# Reshaping a minibinder against a phage tail assembly chaperone

The starting design is a 94-residue minibinder that lays its first helix across a phage tail assembly chaperone from Pseudochrobactrum. The target sequence may represent just one domain of that protein.

Target: MIPEAGHHLWGWFWQLSNVRASTKQPISYPDIDSWARITGTPVTPEECSIIIAMDAMFRKTLEEEIAANSARAEARQKQGSKSHGR

Starting design: MNDFEFKVEMKLGKRIVEFLLKNGSSSDSIVYQARGAVKQLLPEVLKSPSKEKIEYLIELVEFTLEKAKDADKNSEDYKALKAMLEIAKELRDQ

Predicted complex (target, then binder):
Amino acid sequence: MIPEAGHHLWGWFWQLSNVRASTKQPISYPDIDSWARITGTPVTPEECSIIIAMDAMFRKTLEEEIAANSARAEARQKQGSKSHGR
Amino acid sequence: MNDFEFKVEMKLGKRIVEFLLKNGSSSDSIVYQARGAVKQLLPEVLKSPSKEKIEYLIELVEFTLEKAKDADKNSEDYKALKAMLEIAKELRDQ
């Protein structure tokens, strides 16, 4: 039962995410509805809620990684004053 | 896919597994979702291997299999995860 509800969710999430203007805008129910109708994808209400949760996790992960990447660049810059290709 | 995007997707995959665990999803559902993540990521690792990408992929699969102990080991999704794990380990050992 549950495995069928989870089928292809990863691919569907990325289809929705790749067409939005900005990852700072959450995927919405109208986004999913329009996408499902256009692509002929039979999405259930449970699958919609999981896609929304996946998007929230993605946006949080992205923000955290951007912050971590900036911190690493700052640390490297502080050390990189004496670093060169070896 | 660049290394930054790959890292975000790897962390997302692990967080989805954690989310499903907290919400009481079955081991089979967890394996299914992780297989979806790895299926998208493994070709990117094969195209442009790096130690970091290979280790992240191994970590994701091993984390999933540890958390989903009760999964059906005969399912296609479980077998696919095991196969992809072996591929990643071979790449690491080269």
């Amino acid at each position: 039962m549950i495995p069928e509800a989870g089928h292809h969710l990863w691919g569907w999430f990325w289809q929705l995410s790749n067409v939005r203007a900005s990852t700072k805008q959450p995927i919405s129910y109208p986004d999913i509805d329009s996408w499902a109708r256009i692509t002929g994808t039979p999405v259930t209400p449970e699958e919609c809620s999981i896609i929304i949760a996946m998007d929230a996790m993605f946006r949080k992960t992205l923000e955290e990684e951007i912050a971590a990447n900036s911190a690493r660049a700052e640390a490297r810059q502080k050390q990189g004053s004496k670093s060169h290709g070896r | 896919m660049n290394d930054f995007e790959f890292k975000v997707e790897m962390k997302l995959g692990k967080r989805i597994v954690e989310f499903l665990l907290k919400n009481g999803s079955s081991s089979d559902s967890i394996v299914y979702q992780a297989r979806g993540a790895v299926k998208q990521l493994l070709p990117e690792v094969l195209k442009s291997p790096s130690k970091e990408k290979i280790e992240y992929l191994i970590e994701l699969v091993e984390f999933t299999l540890e958390k989903a102990k009760d999964a059906d080991k005969n399912s296609e999704d479980y077998k696919a995860l095991k196969a992809m794990l072996e591929i990643a380990k071979e790449l690491r050992d080269q």

All structures and binding effects described here are computed, not measured.

Along the binder's first helix, Phe4, Val8, Leu12, Ile16 and Phe19 cover a largely hydrophobic target surface that includes Trp10, Met54, Met57, Phe58 and Leu62. Beside them, binder Lys7 and Lys11 form salt bridges with target Glu65, and binder Arg15 pairs with target Glu64. From the binder's second helix, Ala37 and Gln40 meet target Trp10 and Trp14, respectively.

Each candidate is made from the baseline, the best design so far, and compared with it.

## p.Phe4Trp and p.Phe19Leu

With p.Phe4Trp and p.Phe19Leu, predicted affinity falls. In the baseline, binder Phe4 rests against target Leu62, Glu65, Ile66 and Asn69, while binder Phe19 covers target Ala53 and Met57. The candidate cannot be placed reliably on the target, so its contacts are unknown. A bulkier ring at one end of the helix or a smaller side chain at the other could be responsible.

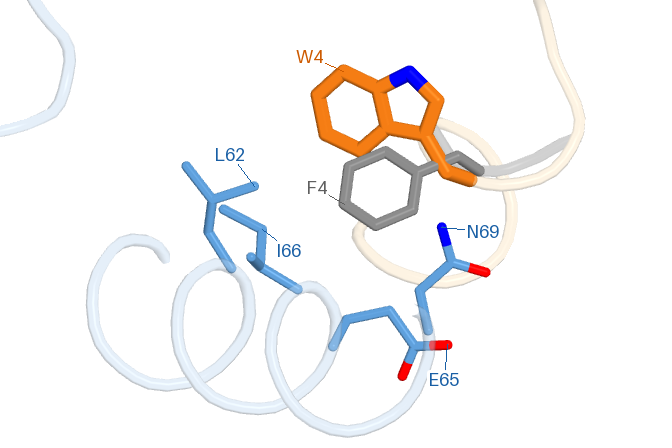
p.Phe4Trp near target Leu62, Glu65, Ile66 and Asn69, with the candidate laid onto the earlier pose; close-ups show old side chains in gray, new ones in orange and target residues in blue. Here and below, any dashes link polar atoms that lie close in one sampled model; the text follows the consensus of the predictions, so the two can differ.

## p.Phe4Ser

On its own, p.Phe4Ser is predicted to destabilize the complex. Again, no dependable binding arrangement emerges. Small, polar serine probably cannot replace the ring's coverage of target Leu62 and Ile66. The baseline keeps Phe4.

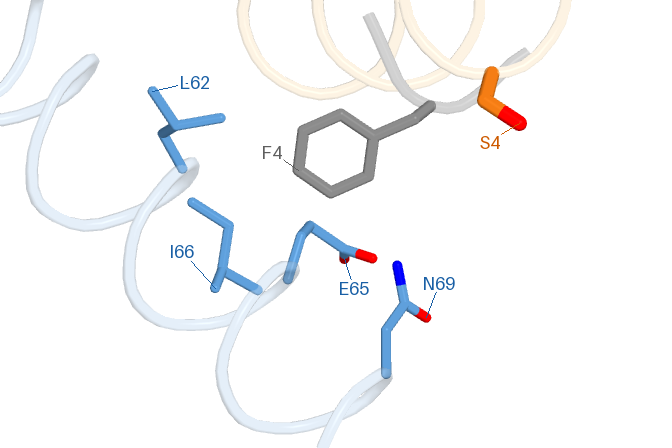
p.Phe4Ser with target Leu62, Glu65, Ile66 and Asn69.

## p.Phe19Leu, p.Gln33His and p.Gly36Gln

The candidate carrying p.Phe19Leu, p.Gln33His and p.Gly36Gln is predicted to bind more weakly. Its placement is also uncertain. Beforehand, binder Gln33 only grazes target Leu9, and binder Gly36 has no lasting partner. Losing the Phe19 ring is a plausible cause, but that substitution is never tested alone.

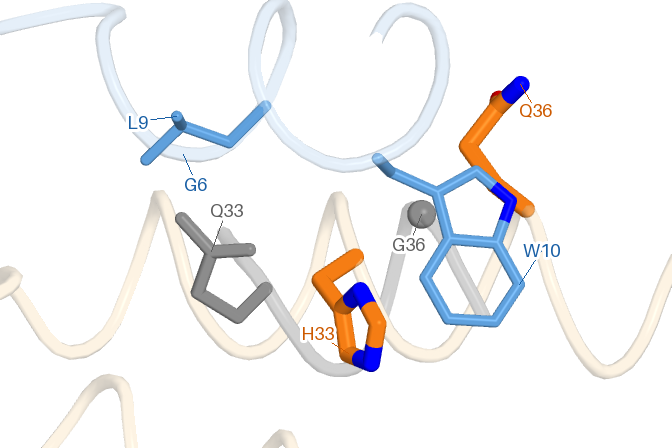
p.Gln33His and p.Gly36Gln with target Gly6, Leu9 and Trp10.

## p.Glu9Ala and p.Lys11Arg

Combining p.Glu9Ala with p.Lys11Arg leaves predicted affinity about the same. Binder position 9 trades contact with target Trp14 for Trp10. Arginine at binder position 11 preserves the salt bridge to target Glu65 and adds one to Glu64. The extra charge pairing brings no net gain in this combination, and the baseline stands.

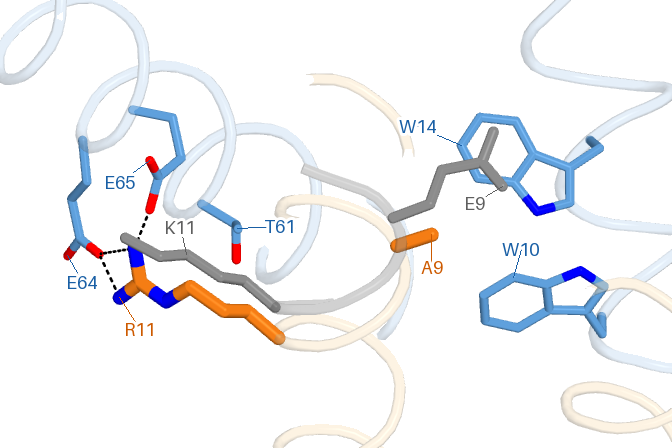
p.Lys11Arg and p.Glu9Ala with target Trp10, Trp14, Thr61, Glu64 and Glu65.

## p.Asn23Lys

Predicted affinity rises sharply with p.Asn23Lys. Neither side chain, near the end of the binder's first helix, touches the target consistently, so direct contacts do not explain the gain. Lysine favors helices more than asparagine does, and its charge might complement acidic target residues at a distance, but both explanations are conjecture.

This candidate becomes the baseline. In its model, binder Tyr32 lies against the target's Gly6–His8 loop, and binder Leu12 and Gln40 contact target Trp10.

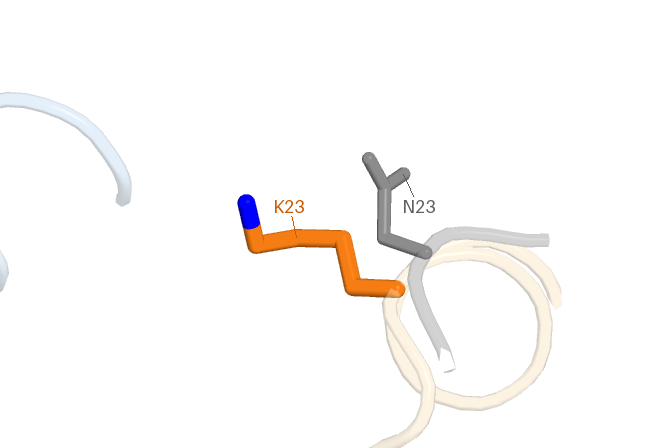
p.Asn23Lys, with no target residue close enough to be drawn.

## p.Leu12Ile and p.Tyr32Phe

Together, p.Leu12Ile and p.Tyr32Phe are predicted to destabilize the complex severely. Binder Ile12 keeps target Phe58 and gains Thr61, but loses Trp10 and Met57. Binder Phe32 stays on the loop without the hydroxyl that could hydrogen-bond to target His8. The binder also shifts, giving up some packing along its first helix. Either isoleucine's branching near the backbone or the missing hydroxyl could contribute.

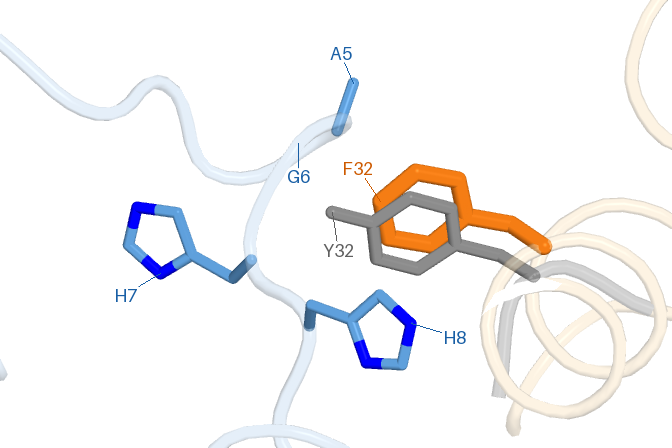
p.Tyr32Phe with target Ala5, Gly6, His7 and His8, the old binder laid onto the new pose.

## p.Leu12Phe, p.Phe19Tyr and p.Gln40Asn

Predicted affinity hardly moves with p.Leu12Phe, p.Phe19Tyr and p.Gln40Asn. Binder Phe12 retains leucine's partners and extends to target Phe13, Trp14 and Met54, while binder Tyr19 adds target Ile50. However, the shorter Asn40 loses glutamine's hydrogen bond to target Trp10 and scarcely reaches it. Gains and losses may cancel, and none of these substitutions is kept.

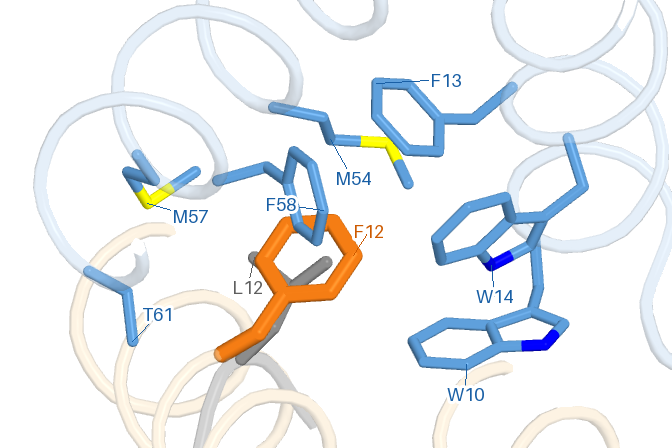
p.Leu12Phe with target Trp10, Phe13, Trp14, Met54, Met57, Phe58 and Thr61.

## p.Glu9Phe, p.Gly13Ala and p.Gln33Ser

A large decrease in predicted affinity follows p.Glu9Phe, p.Gly13Ala and p.Gln33Ser. Binder Phe9 spreads from target Trp14 onto Trp10 and Phe58, and binder Ala13 makes firmer contact with Trp10. Meanwhile, binder Ser33 loses glutamine's light contacts with target His7 and Leu9, and binder Tyr32 loses its hydrogen bond to target His8. Added hydrophobic contact does not guarantee a better design.

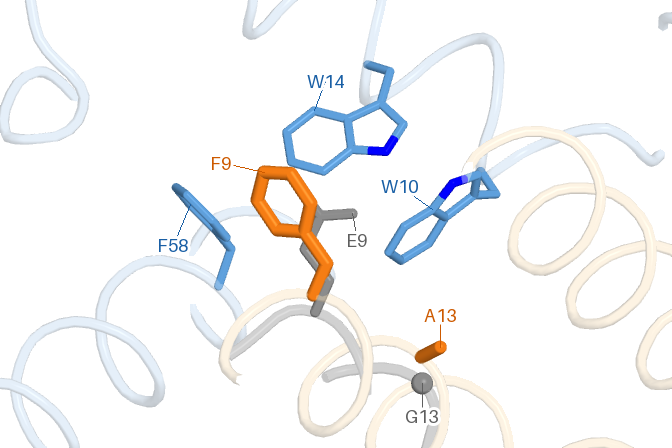
p.Glu9Phe and p.Gly13Ala with target Trp10, Trp14 and Phe58.

## p.Gly36Thr

The p.Gly36Thr candidate is predicted to bind much more weakly. Binder Gly36 skims target His7 and Trp10, whereas threonine finds no steady partner. Binder Gln40 loses its packing on target Trp10, although Gln33 gains a hydrogen bond to that residue's backbone. Glycine may let the second helix approach more closely than a branched side chain allows.

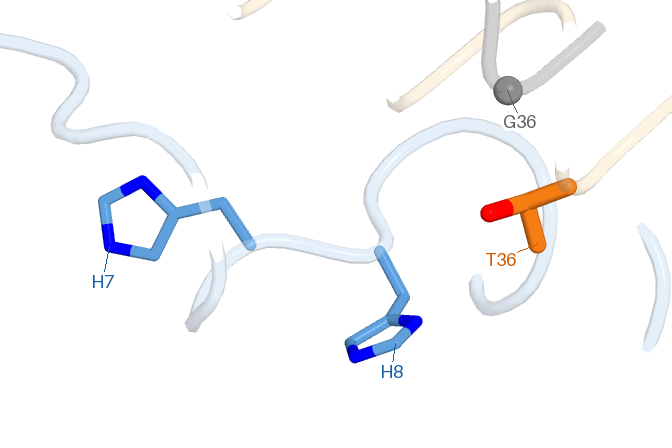
p.Gly36Thr with target His7 and His8.

## p.Gln33Ser

Tested alone, p.Gln33Ser makes predicted affinity fall steeply. Glutamine brushes target His7, Leu9 and Trp10, which serine seems too short to reach consistently. Even light contacts may therefore matter. This substitution could also account for the loss seen when it accompanies p.Glu9Phe and p.Gly13Ala.

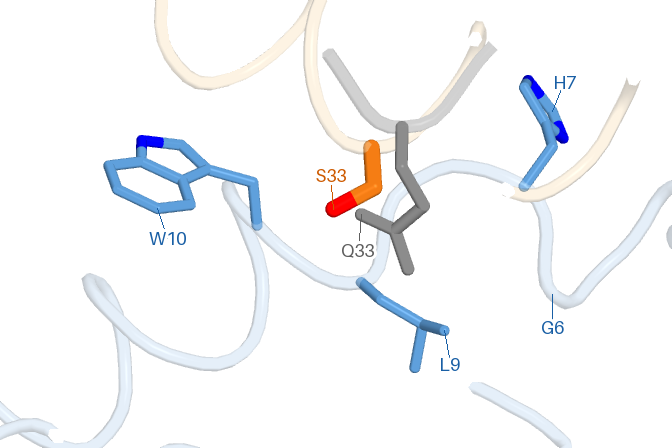
p.Gln33Ser with target Gly6, His7, Leu9 and Trp10.

## p.Glu9Ser and p.Tyr32Gln

Predicted affinity decreases with p.Glu9Ser and p.Tyr32Gln. Binder Ser9 contacts target Trp10 instead of Trp14. Binder Gln32 only skirts target Glu4, His7 and His8, losing both tyrosine's packing and its hydrogen bond. The loop may prefer a broad ring, though the two effects cannot be separated.

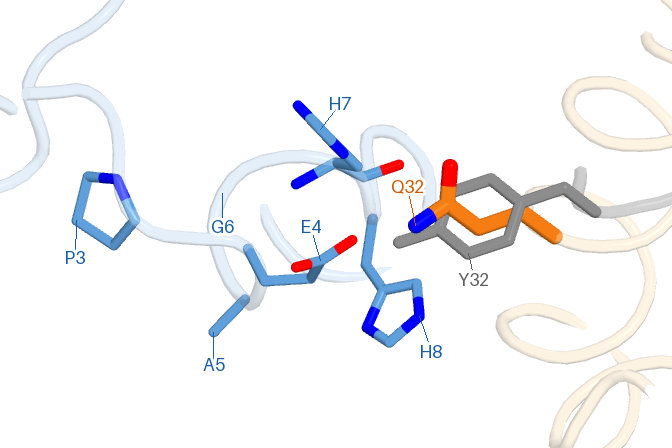
p.Tyr32Gln with the target loop from Pro3 to His8.

## p.Gln33Asp

Introducing p.Gln33Asp is predicted to destabilize the complex greatly. The binder adopts a different pose, in which Asp33 lies against target Pro3 and Glu4 and hydrogen-bonds to the backbone of Ala5. A short, charged side chain appears ill suited to glutamine's place beside target Leu9 and Trp10.

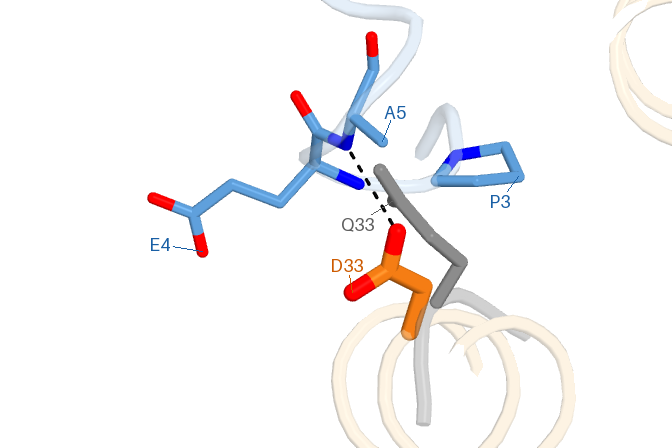
p.Gln33Asp with target Pro3, Glu4 and Ala5, the old binder laid onto the new pose.

## p.Glu9Gln and p.Ile16Leu

The pair p.Glu9Gln and p.Ile16Leu is predicted to stabilize the complex. Binder Gln9 lies against both target Trp10 and Trp14, where a neutral amide may be easier to bury than glutamate's charge. Binder Leu16 keeps target Met54 but releases Trp10, and binder Leu12 now reaches target Phe13. The gain comes despite losing the hydrogen bond between binder Tyr32 and target His8.

Both substitutions enter the baseline, where binder Gln33 packs against target Leu9 and hydrogen-bonds to its backbone.

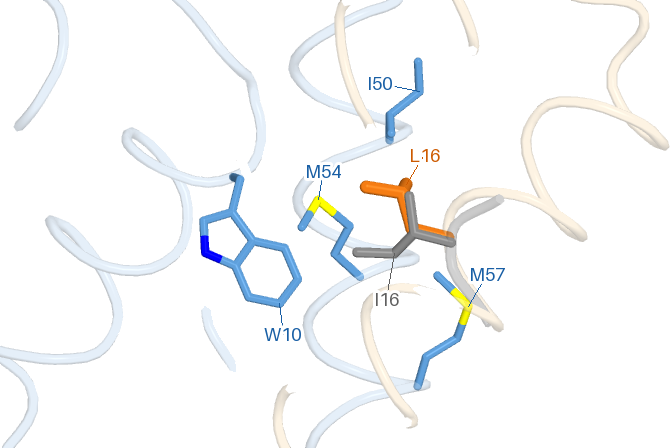
p.Ile16Leu with target Trp10, Ile50, Met54 and Met57.

## p.Leu16Ile and p.Gln33His

With p.Leu16Ile and p.Gln33His, the binder is predicted to bind far more weakly. Binder Ile16 regains target Trp10, but Leu12 loses target Phe13 and Lys11 loses target Thr61. Binder His33 gives up the hold on target Leu9 and only brushes Gly6 and Met54. Histidine may fail to mimic glutamine's flexible amide, although the reversion at position 16 could share the blame.

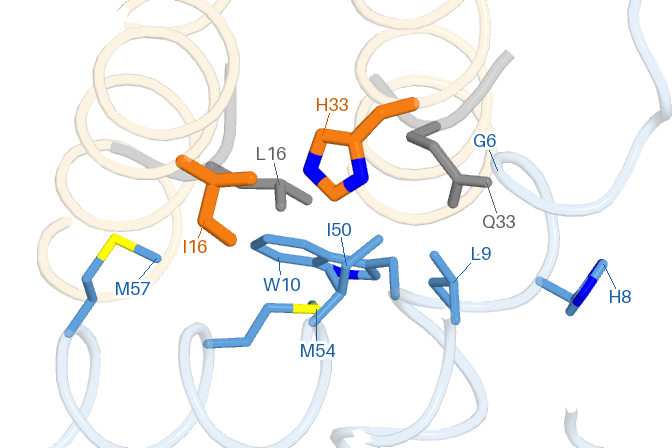
p.Leu16Ile and p.Gln33His with target residues including Gly6, Leu9, Trp10 and Met54.

## p.Leu12Phe, p.Lys39Ser and p.Gln40Asp

The candidate with p.Leu12Phe, p.Lys39Ser and p.Gln40Asp is predicted to bind more tightly. Binder Phe12 adds target Trp14 and Met54 to leucine's partners, Trp10, Phe13, Met57 and Phe58. Binder Asp40 maintains contact with target Trp10, and position 39 has no stable partner before or after. Elsewhere, binder Tyr32 gains target Pro3, while Phe4 loses target Leu62.

Fuller coverage of the hydrophobic patch is an appealing explanation, but p.Leu12Phe gives no net gain in its earlier combination, so context seems to matter. All three substitutions are carried forward.

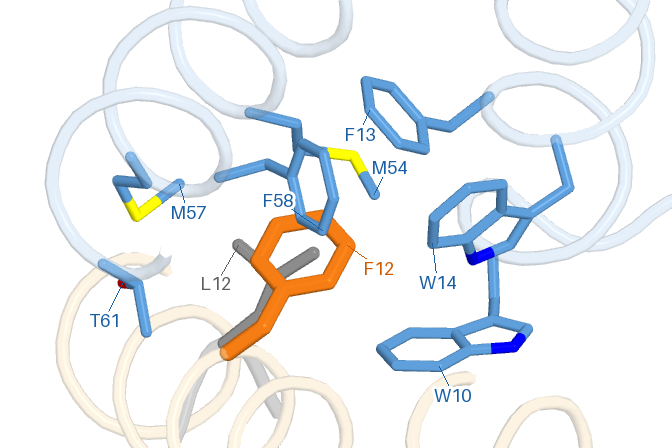
p.Leu12Phe with target Trp10, Phe13, Trp14, Met54, Met57, Phe58 and Thr61.

## p.Asn2Ser, p.Gln33Leu and p.Gly36Glu

Predicted affinity falls when p.Asn2Ser, p.Gln33Leu and p.Gly36Glu are combined. Binder position 2, in a loop, stays clear of the target. Binder Leu33 and Glu36 both settle on target Trp10, while Asp40 loses it and Tyr32 exchanges target Pro3 and His8 for His7. Leucine's side chain cannot supply glutamine's hydrogen bond to target Leu9, which may be part of the cost.

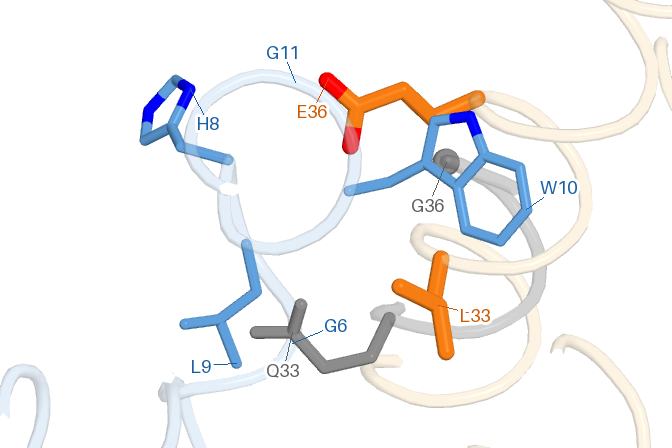
p.Gln33Leu and p.Gly36Glu with target Gly6, His8, Leu9, Trp10 and Gly11.

## p.Lys11Arg, p.Gln33Asp and p.Ala37Glu

For p.Lys11Arg, p.Gln33Asp and p.Ala37Glu, predicted affinity decreases sharply. Binder Arg11 preserves the salt bridge to target Glu65. Binder Asp33 abandons target Leu9 and joins Glu37 against target Trp10, which loses binder Phe12, Asp40 and Leu41 while gaining Leu16 and Val17. Crowding acids around this ring may be unfavorable, and p.Gln33Asp alone is already costly in an earlier baseline.

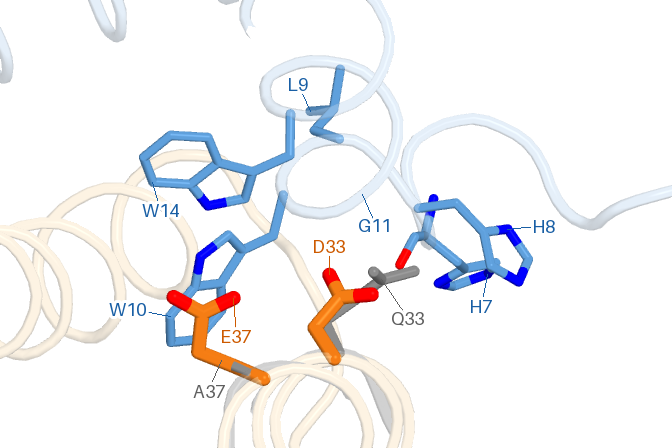
p.Gln33Asp and p.Ala37Glu with target residues including His8, Leu9, Trp10 and Trp14, the old binder laid onto the new pose.

## The resulting design

The best design carries p.Glu9Gln, p.Leu12Phe, p.Ile16Leu, p.Asn23Lys, p.Lys39Ser and p.Gln40Asp. It is predicted to bind far more tightly than the starting design, and its interface is modelled with confidence.

Final sequence: MNDFEFKVQMKFGKRLVEFLLKKGSSSDSIVYQARGAVSDLLPEVLKSPSKEKIEYLIELVEFTLEKAKDADKNSEDYKALKAMLEIAKELRDQ

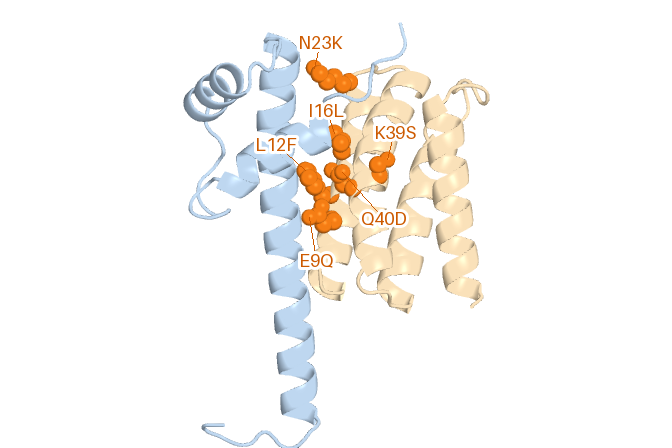
The whole final complex, with the target in pale blue, the binder in pale orange and side chains that differ from the start as orange spheres.

## What this target wants from a binder

The predictions favor a hydrophobic stripe along the binder's first helix: Phe4, Val8, Phe12, Leu16 and Phe19. Phe12 occupies the middle, among the target's aromatic residues and methionines. Alongside, neutral Gln9 meets target Trp10 and Trp14, and positive side chains at binder positions 7, 11 and 15 pair with target Glu64 and Glu65. Lys23 brings the clearest single gain. It touches target Ile50 in the final model, but its benefit remains unexplained.

On the binder's second helix, the models favor Tyr32 against the target's early loop and Gln33 at the backbone of target Leu9. Binder Arg35 hydrogen-bonds to target His8, Gly36 stays small, and Ala37, Asp40 and Leu41 flank target Trp10.

The predictions argue most clearly against serine at binder position 4, serine or aspartate at 33, and threonine at 36. Every candidate that replaces Gln33 fares worse. With less certainty, because the substitutions come in combinations, they also discourage leucine at 19, isoleucine at 12, replacing Tyr32 and putting glutamate at 36 or 37.